# A nanobody against ribosomal protein S27a

Our target is ribosomal protein S27a (potato), from saccharomyceta: MTSLYKTFFETEPLDRPVPRPRLGGDPLHLWCKTTTGKTISLKVGLLYTVDNVKSVLQDKEGIPHDQQRLIYAGKQMEDGRTLSSYKVPNNATIHLALRLAGC

Our starting nanobody, numbered sequentially along its chain: EVQLVESGGGLVQPGGSLRLSCVGSGRIDSSYSMGWYRQAPGQEPEFLARINSSGRIIYADSVKGRFTISRDLAKSTVYLQMDYLKPEDTAVYYCNAFKGYGYEAAWGQGTQVTVSS

Folding the sequences together gives this model.
């Protein structure tokens, strides 16, 4: 009998055999626009928290996590919320503003 | 490449406690962001808790005051202490790890938690 785990992975809707579990965290591309006009490409997931996205930006751009303010659709995103809770679509633009100490 | 294994799930009565463990096969150091999610049948996965690479801890509102995340870097392990468990906490619990950028560094296979009398 064929292994059930092989059958499970091979029933994914993708044409290519990509063995990954489905947890509702499909890849999401974001465009992060800074106040200087720079646009940063981010590859994240819908189950990422806003805090995760800030960590990605710190690793890519060197901007300290605690100085970041992320804005989507005119509202500042809260660290403890997932991207899916803001219903962020693929290829969405988010804005990065820097938070100065004491602000 | 990090591989994660959850353990500590089981059957518990309402009001009880469980401690879940998530052990990494590679060295999990402070540069990793570690978190817990759960998924009940027919529902979308729910974020529960995270320790980020700076050591900051984040909880979902639904579990604040009842769940506690911690880690032991020497053992490459992250824990979820769950207290005052309710039948609504019944789900498969998953741990997650990522380092730097990327959308999914690693997920565990899950451990079942059932809260029932």
């Amino acid at each position: 009998m064929t292994s059930l785990y092989k059958t499970f992975f091979e029933t994914e809707p993708l044409d290519r055999p990509v063995p990954r579990p489905r947890l509702g965290g499909d890849p999401l591309h974001l465009w992060c626009k800074t106040t200087t006009g720079k646009t940063i490409s981010l590859k994240v997931g819908l189950l990422y928290t806003v805090d995760n996205v800030k960590s990605v930006l710190q690793d890519k751009e060197g901007i300290p996590h605690d100085q970041q303010r992320l804005i989507y659709a005119g509202k500042q995103m809260e660290d403890g919320r997932t991207l899916s809770s803001y219903k962020v679509p693929n290829n969405a633009t988010i804005h990065l503003a820097l938070r100065l100490a004491g602000c | 490449e990090v591989q994660l294994v959850e353990s500590g799930g089981g059957l518990v009565q309402p009001g009880g406690s469980l401690r879940l463990s998530c052990v990494g096969s590679g060295r999990i150091d402070s540069s990793y962001s570690m978190g817990w999610y759960r998924q009940a049948p027919g529902q979308e996965p729910e974020f529960l808790a995270r320790i980020n690479s700076s050591g900051r801890i984040i909880y979902a509102d639904s579990v604040k005051g009842r769940f506690t995340i911690s880690r032991d870097l020497a053992k490459s392990t992250v824990y979820l202490q769950m207290d005052y468990l309710k039948p609504e906490d019944t789900a498969v619990y998953y741990c997650n790890a990522f380092k730097g950028y990327g959308y999914e560094a690693a997920w565990g296979q899950g451990t079942q938690v059932t809260v029932s009398s």

Every structure and binding outcome here is a computed prediction, not a measurement.

## The CDR loops and the target's helical face

We begin with G100->H, in the binder's CDR3, which is predicted to leave complex formation essentially unaffected. The glycine only grazes the target's V56. Histidine reaches S55 and D59 as well, but just as lightly. The pose shifts, and the binder's framework residue Y94 trades the target's L23 for P21. Glancing contacts apparently add little, so the starting design remains the template, the best design so far, on which we make the next mutation.

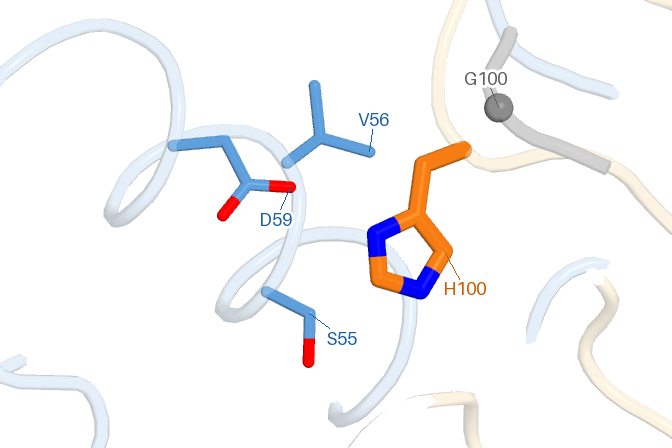
G100->H near the target's S55, V56 and D59, with the old binder laid onto the new pose, the old side chain gray, the new one orange and target residues blue. Here and below, any dashes link polar atoms that lie close in one sampled model; the description keeps to bonds found in a majority of the models.

With R50->N and R56->N introduced together in CDR2, the predicted affinity holds steady. R50 hydrogen-bonds to the target's T49 and N52, while R56 forms salt bridges with its D51 and D79. In a shifted pose, the asparagines retain hydrogen bonds to the target's N52 and D51, respectively. We might expect losing salt bridges to hurt, but neutral polar partners seem adequate here. The template stays.

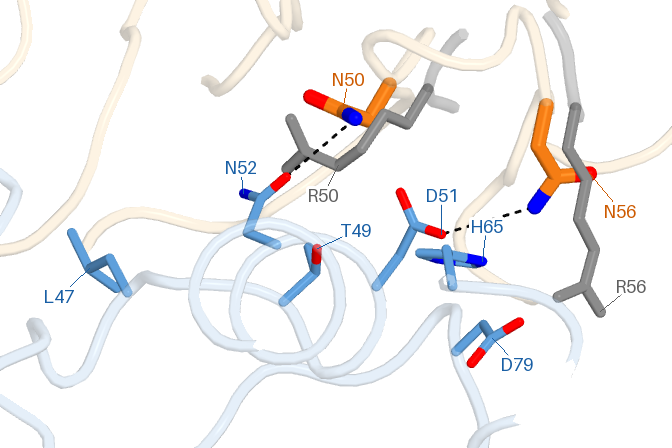
R50->N and R56->N, with the target's T49, D51, N52 and D79.

Next come I58->N in CDR2 and Y103->F and E104->V in CDR3, and the prediction is unfavorable. In the template, I58 rests against the target's D51 and D79, Y103 lies against P27 and K43, and E104 has no lasting partner. The mutant cannot be placed reliably on the target, so we have no new contacts to read and cannot single out a cause.

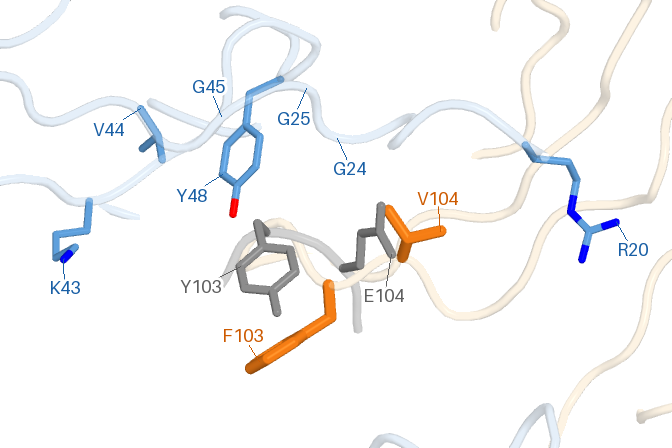
Y103->F and E104->V, with the target's K43, V44, G45 and Y48.

After K99->R and A105->E, both in CDR3, the binder is expected to bind tighter. Neither original residue has a consistent contact. Now R99 brushes the target's Y48, and E105 brushes G24 and G45. Elsewhere, the binder's N52 gains a hydrogen bond to the target's N52, while the binder's Y101 loses its packing on V56. Such light touches hardly explain the gain, though the pair may help settle the loop. Both mutations enter the template.

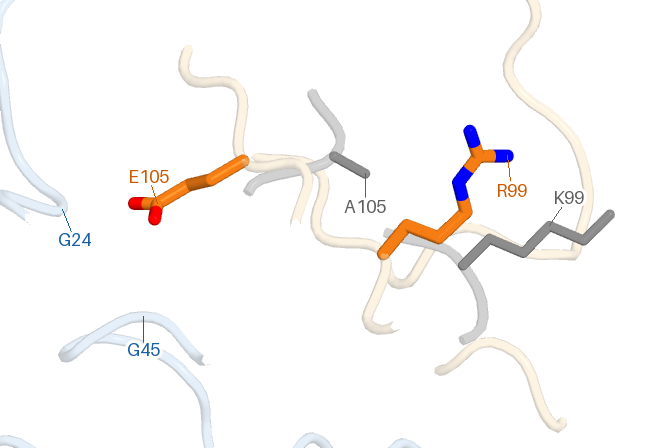
K99->R and A105->E, with the target's G24 and G45.

In CDR3 again, Y103->L likely disfavors complex formation. In our updated template, the tyrosine lies across the target's P27, K43, V44 and Y48, whereas leucine only skims K43. The pose shifts, the binder's S33 and N52 lose their hydrogen bonds to the target's N52, and its R56 comes away from H65. I infer that this patch suits a long, flat ring, and that being hydrophobic is not enough. We keep the tyrosine.

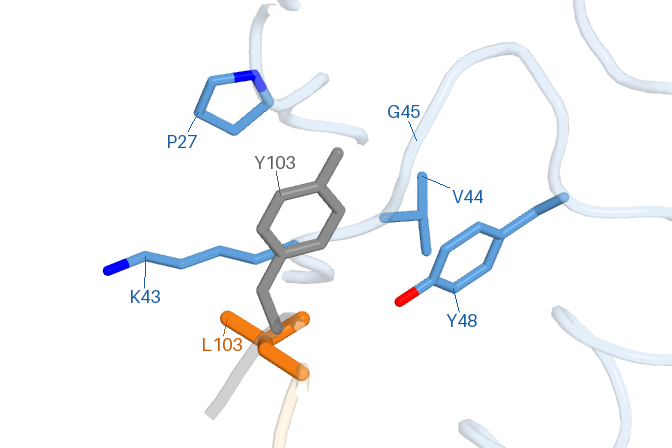
Y103->L, with the target's P27, K43, V44 and Y48.

With I58->T introduced alone in CDR2, the computed affinity falls sharply. Isoleucine sits against the target's D51, and the threonine variant yields no dependable pose. A hydroxyl beside an aspartate looks chemically reasonable, so the contacts don't explain the drop. We can say only that this template, as modelled, does not tolerate it.

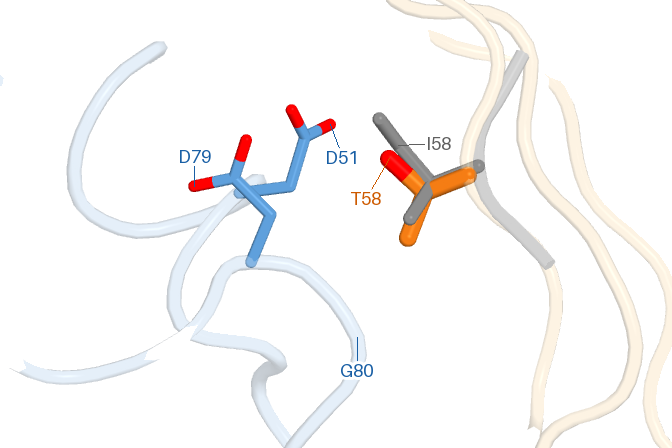
I58->T, with the target's D51, D79 and G80.

For Y101->P in CDR3, the forecast is unfavorable. Tyrosine leans on the target's D59, while proline meets V56 instead. The pose moves, and the hydrogen bond between the binder's N52 and the target's N52 disappears. Proline restricts the backbone and has no amide hydrogen, so it may reshape the loop as well as giving up D59. The template is unchanged.

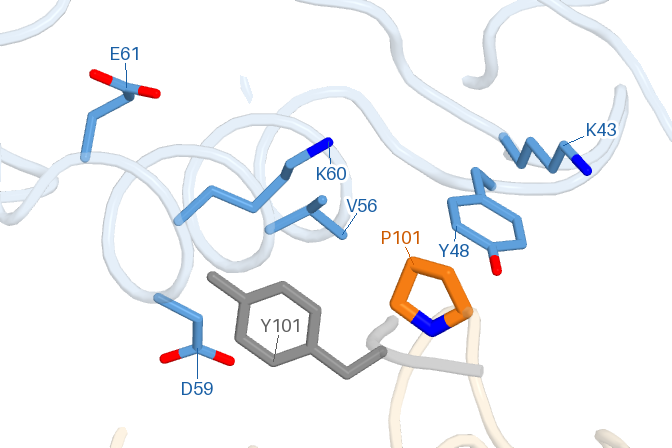
Y101->P, with the target's Y48, V56 and D59.

After R50->W in CDR2, the binder is predicted to bind more loosely. Arginine both hydrogen-bonds to and packs against the target's N52. With tryptophan, no convincing complex emerges. Recall that asparagine was tolerated here as part of a pair. Together, these results suggest a site that accepts polar side chains more readily than a rigid, bulky ring, and R50 stays.

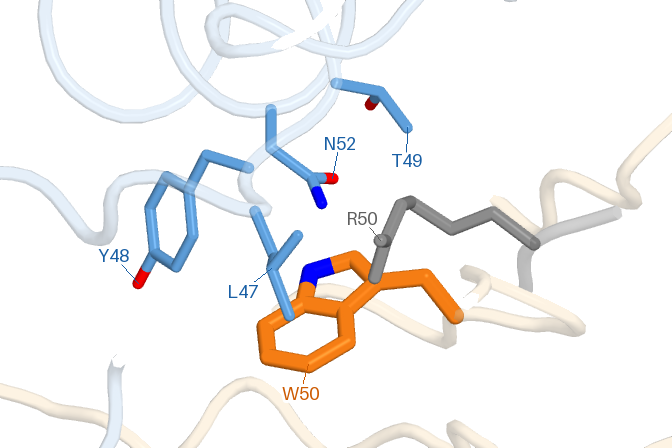
R50->W, with the target's L47, Y48, T49 and N52.

A step across all three loops, with S33->L, R56->T and F98->P, likely disfavors complex formation strongly. In the template, S33 hydrogen-bonds to the target's N52. R56 pairs with D51 and D79 and rests on H65, while F98 covers L47, Y48 and N52. The mutant has no trustworthy pose. It gives up a hydroxyl, a charge and an aromatic ring at once, and any of those losses could matter.

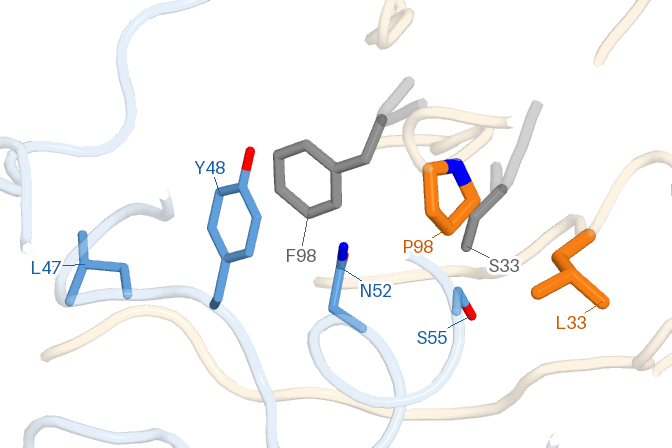
S33->L and F98->P, with the target's L47, Y48, N52 and S55.

With N52->H, I58->T and G100->H introduced together, the predicted affinity rises. The binder's N52 hydrogen-bonds to the target's D51 and N52; H52 bonds to D51 and S55 and also packs on D51. T58 keeps isoleucine's contact with D51 and adds a hydrogen bond. Where glycine only grazed V56, H100 sits against S55 and D59 and hydrogen-bonds to D59. The binder's R50 also regains its bond to T49.

Notice that, on their own in earlier templates, G100->H was neutral and I58->T very unfavorable. The combination may position these hydrogen-bond donors to meet the target's two aspartates. No one mutation can take the credit, and we carry all three forward.

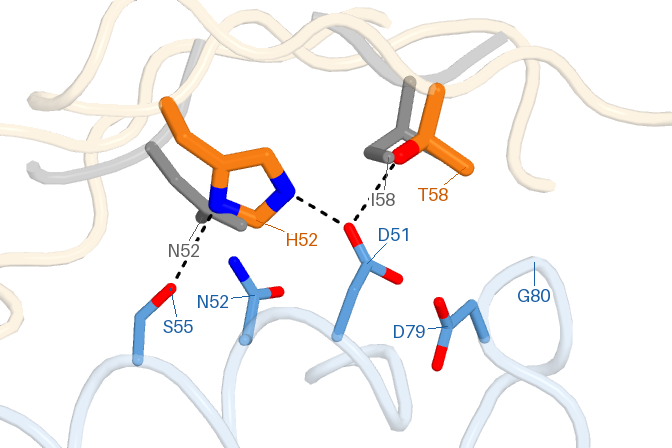
N52->H and I58->T, with the target's D51, N52, S55 and D79.

## Around the target's Y48

Now take F98->P by itself, in CDR3. The prediction is strongly unfavorable. Phenylalanine covers the target's L47, Y48 and N52, and with proline the complex cannot be modelled with confidence. Proline probably lacks the reach for this surface and may distort the base of the loop. That could also account for the earlier triple containing it. We leave it behind.

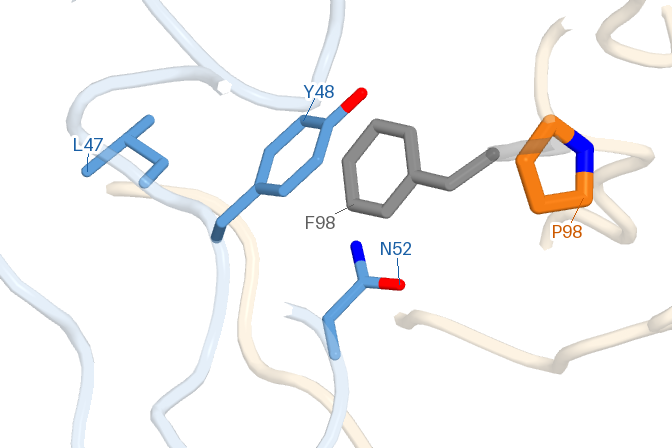
F98->P, with the target's L47, Y48 and N52.

After R50->N, H100->L and Y103->Q, the binder is expected to bind far more loosely. In the template, R50 bonds to the target's T49 and N52, H100 bonds to D59, and Y103 spans P27, K43, V44 and Y48. We get no reliable mutant pose. Leucine cannot supply histidine's hydrogen bond, and glutamine has no ring, but this step cannot divide the cost among the three.

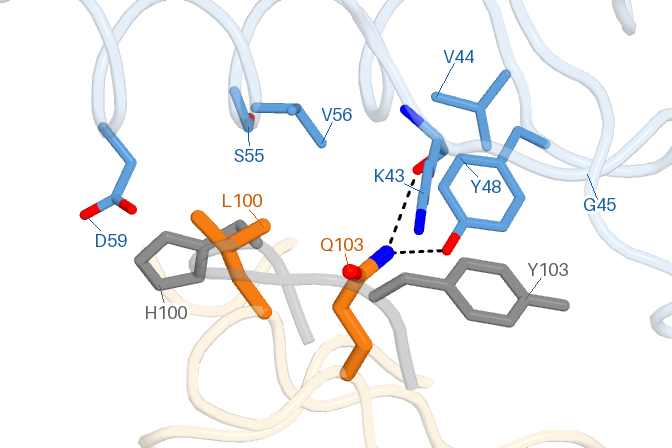
H100->L and Y103->Q, with the target's K43, V44, Y48, S55 and D59.

The single mutation Y103->I likely disfavors complex formation, and by a wide margin. Isoleucine retains none of tyrosine's contacts with the target's P27, K43, V44 and Y48, and finds no stable replacement. As the pose shifts, the binder's R50 stops packing on the target's N52, and its H100 loses the bond to D59. As with leucine, the effects spread, which suggests that the tyrosine helps orient the whole binder. It stays.

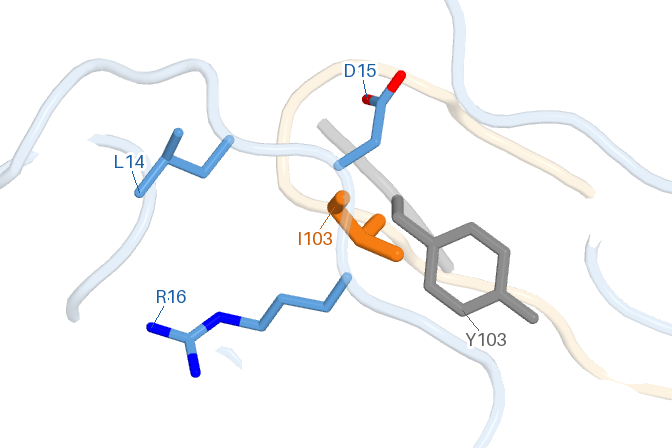
Y103->I, with the old binder laid onto the new pose and the target's L14, D15 and R16 drawn.

## CDR2 near the target's S55 and H65

With H52->R introduced, the modelled affinity drops steeply. Histidine fits against the target's D51 and hydrogen-bonds to both D51 and S55, whereas the arginine variant has no well-defined pose. A positive charge near an aspartate sounds attractive, but both asparagine and histidine are compact, and arginine may simply be too long. We retain H52.

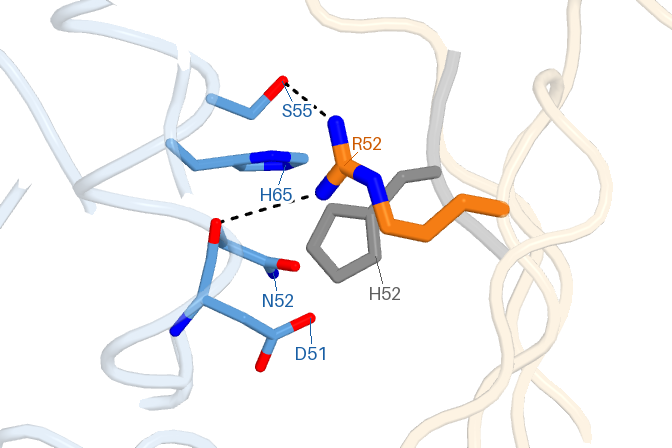
H52->R, with the target's D51, N52, S55 and H65.

For S54->D, in the same loop, the prediction is favorable. Serine has no persistent contact, and aspartate only brushes the target's Q58 and H65. The pose adjusts, with the binder's R56 gaining a hydrogen bond to S55 and its Y94 settling against P21. Since the aspartate's own contacts are so light, the benefit may be indirect, through the placement of its neighbors. D54 joins the template.

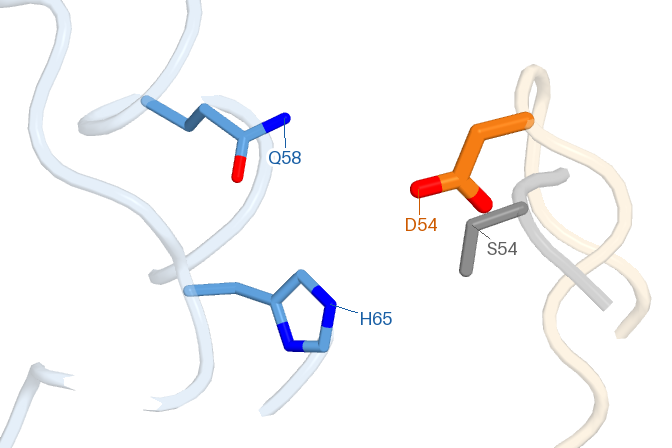
S54->D, with the target's Q58 and H65.

## CDR3, from the target's D59 to P27

After Y101->H, the binder is expected to bind about as before. Tyrosine packs against the target's D59, histidine merely grazes it, and the binder's Y94 loses P21. Neither contact seems essential, which supports the idea that proline's cost at 101 came from the backbone. With no clear gain, we keep Y101.

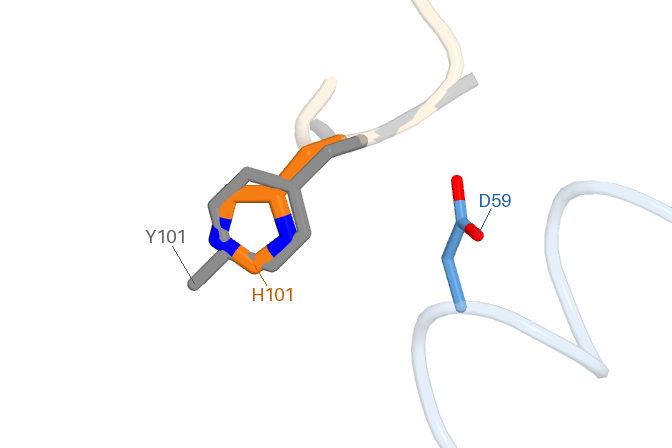
Y101->H, with the target's D59.

Together, T58->I, F98->W and R99->G likely disfavor complex formation heavily. Isoleucine packs on the target's D51 and D79 but cannot make threonine's hydrogen bond to D51. Tryptophan keeps phenylalanine's contacts with Y48 and N52, but leaves L47 and extends to S55 and V56. Glycine loses arginine's light touch on Y48.

In the shifted pose, the binder's R50 gains a salt bridge to D51 but stops packing on the target's N52, and its H52 and R56 both lose their bonds to S55. The new contacts apparently fail to make up for the disrupted network. We cannot blame any one mutation, and we keep none.

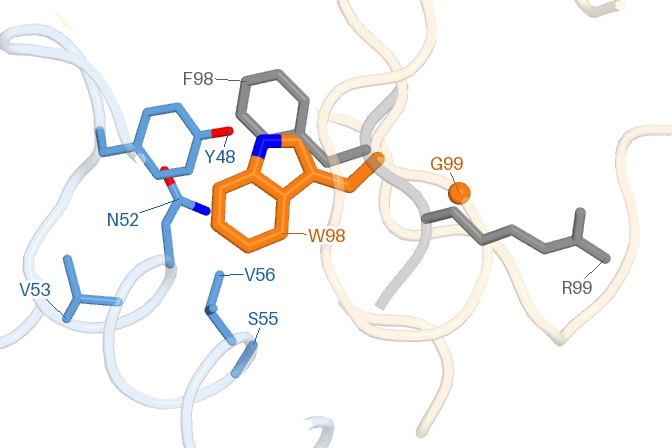
F98->W and R99->G, with the old binder laid onto the new pose and the target's Y48, N52, S55 and V56 drawn.

With F98->M introduced, the predicted affinity rises. Phenylalanine contacts the target's L47, Y48 and N52, while methionine keeps just L47 and Y48. The pose shifts, and the binder's Y94 loses P21, so extra contacts do not explain the gain. Perhaps a flexible hydrophobic chain fits the two nonpolar side chains without crowding the polar N52 next to them. M98 goes into the template.

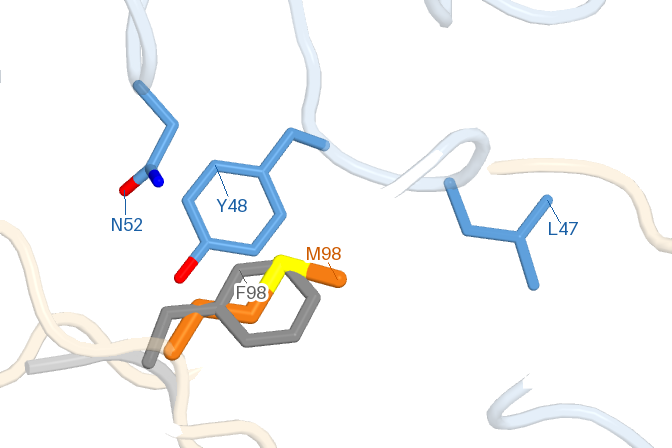
F98->M, with the target's L47, Y48 and N52.

For R27->E, R56->K and Y103->V, one in each loop, the forecast is strongly unfavorable. Position 27 has no lasting contact either way. R56 hydrogen-bonds to the target's S55 and H65 and packs on H65, but lysine only skims H65. Valine loses the whole patch that tyrosine covers.

The pose moves. The binder's D61 gains a salt bridge to R81, its Y101 meets V56 and its G102 makes a backbone bond to Y48. Meanwhile, M98 loses L47, R99 its backbone bond to Y48, and H100 its packing on S55. The valine is a natural suspect, given leucine and isoleucine, but this step does not isolate it. The template stands.

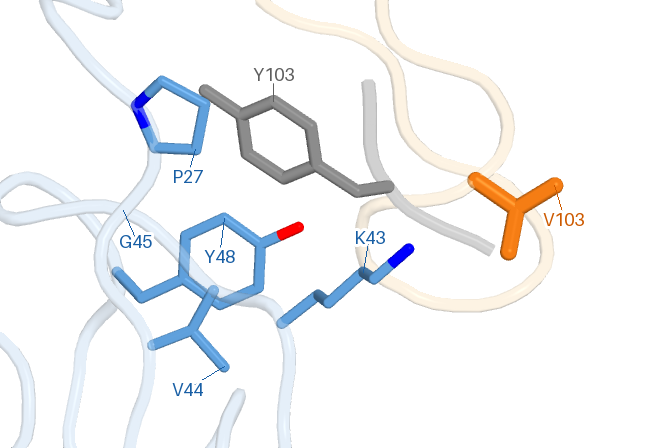
Y103->V, with the target's P27, K43, V44 and Y48.

## The whole interface

Our best design carries N52->H, S54->D, I58->T, F98->M, K99->R, G100->H and A105->E. It has a confidently modelled interface and is predicted to bind far better than the start.

Here is its sequence: EVQLVESGGGLVQPGGSLRLSCVGSGRIDSSYSMGWYRQAPGQEPEFLARIHSDGRITYADSVKGRFTISRDLAKSTVYLQMDYLKPEDTAVYYCNAMRHYGYEEAWGQGTQVTVSS

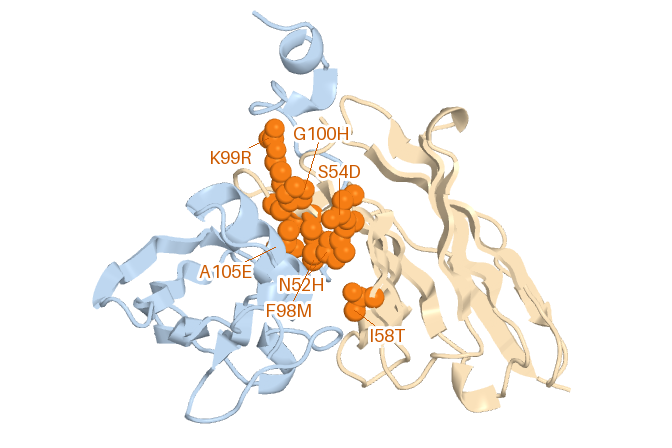
The final complex, with the target pale blue, the binder pale orange and the side chains that differ from the start as orange spheres.

So what does this target want? Around its L23 and L47, the predictions consistently place the binder's framework residues Y37, P45, Y94 and W107, with F47 nearby on T49, though we never varied them. They favor a flexible hydrophobic residue at binder position 98, against L47 and Y48, and tyrosine at 103, across P27, K43, V44 and Y48. R99 and E105, favored as a pair, also end up against Y48.

Along the target's helical face, the predictions favor well-placed hydrogen bonds: H52, T58 and H100 as a set, meeting D51, S55 and D59. R50 and R56 add bonds to T49, S55 and H65, although asparagines were tolerated there early on. D54 seems to help indirectly, and position 101 accepts tyrosine or histidine.

The predictions argue against branched aliphatic residues at 103, proline at 98 or 101, tryptophan at 50, arginine at 52, and threonine at 58 without its companion mutations. Above all, they favor side chains that fit together in one pose over those that merely add contacts.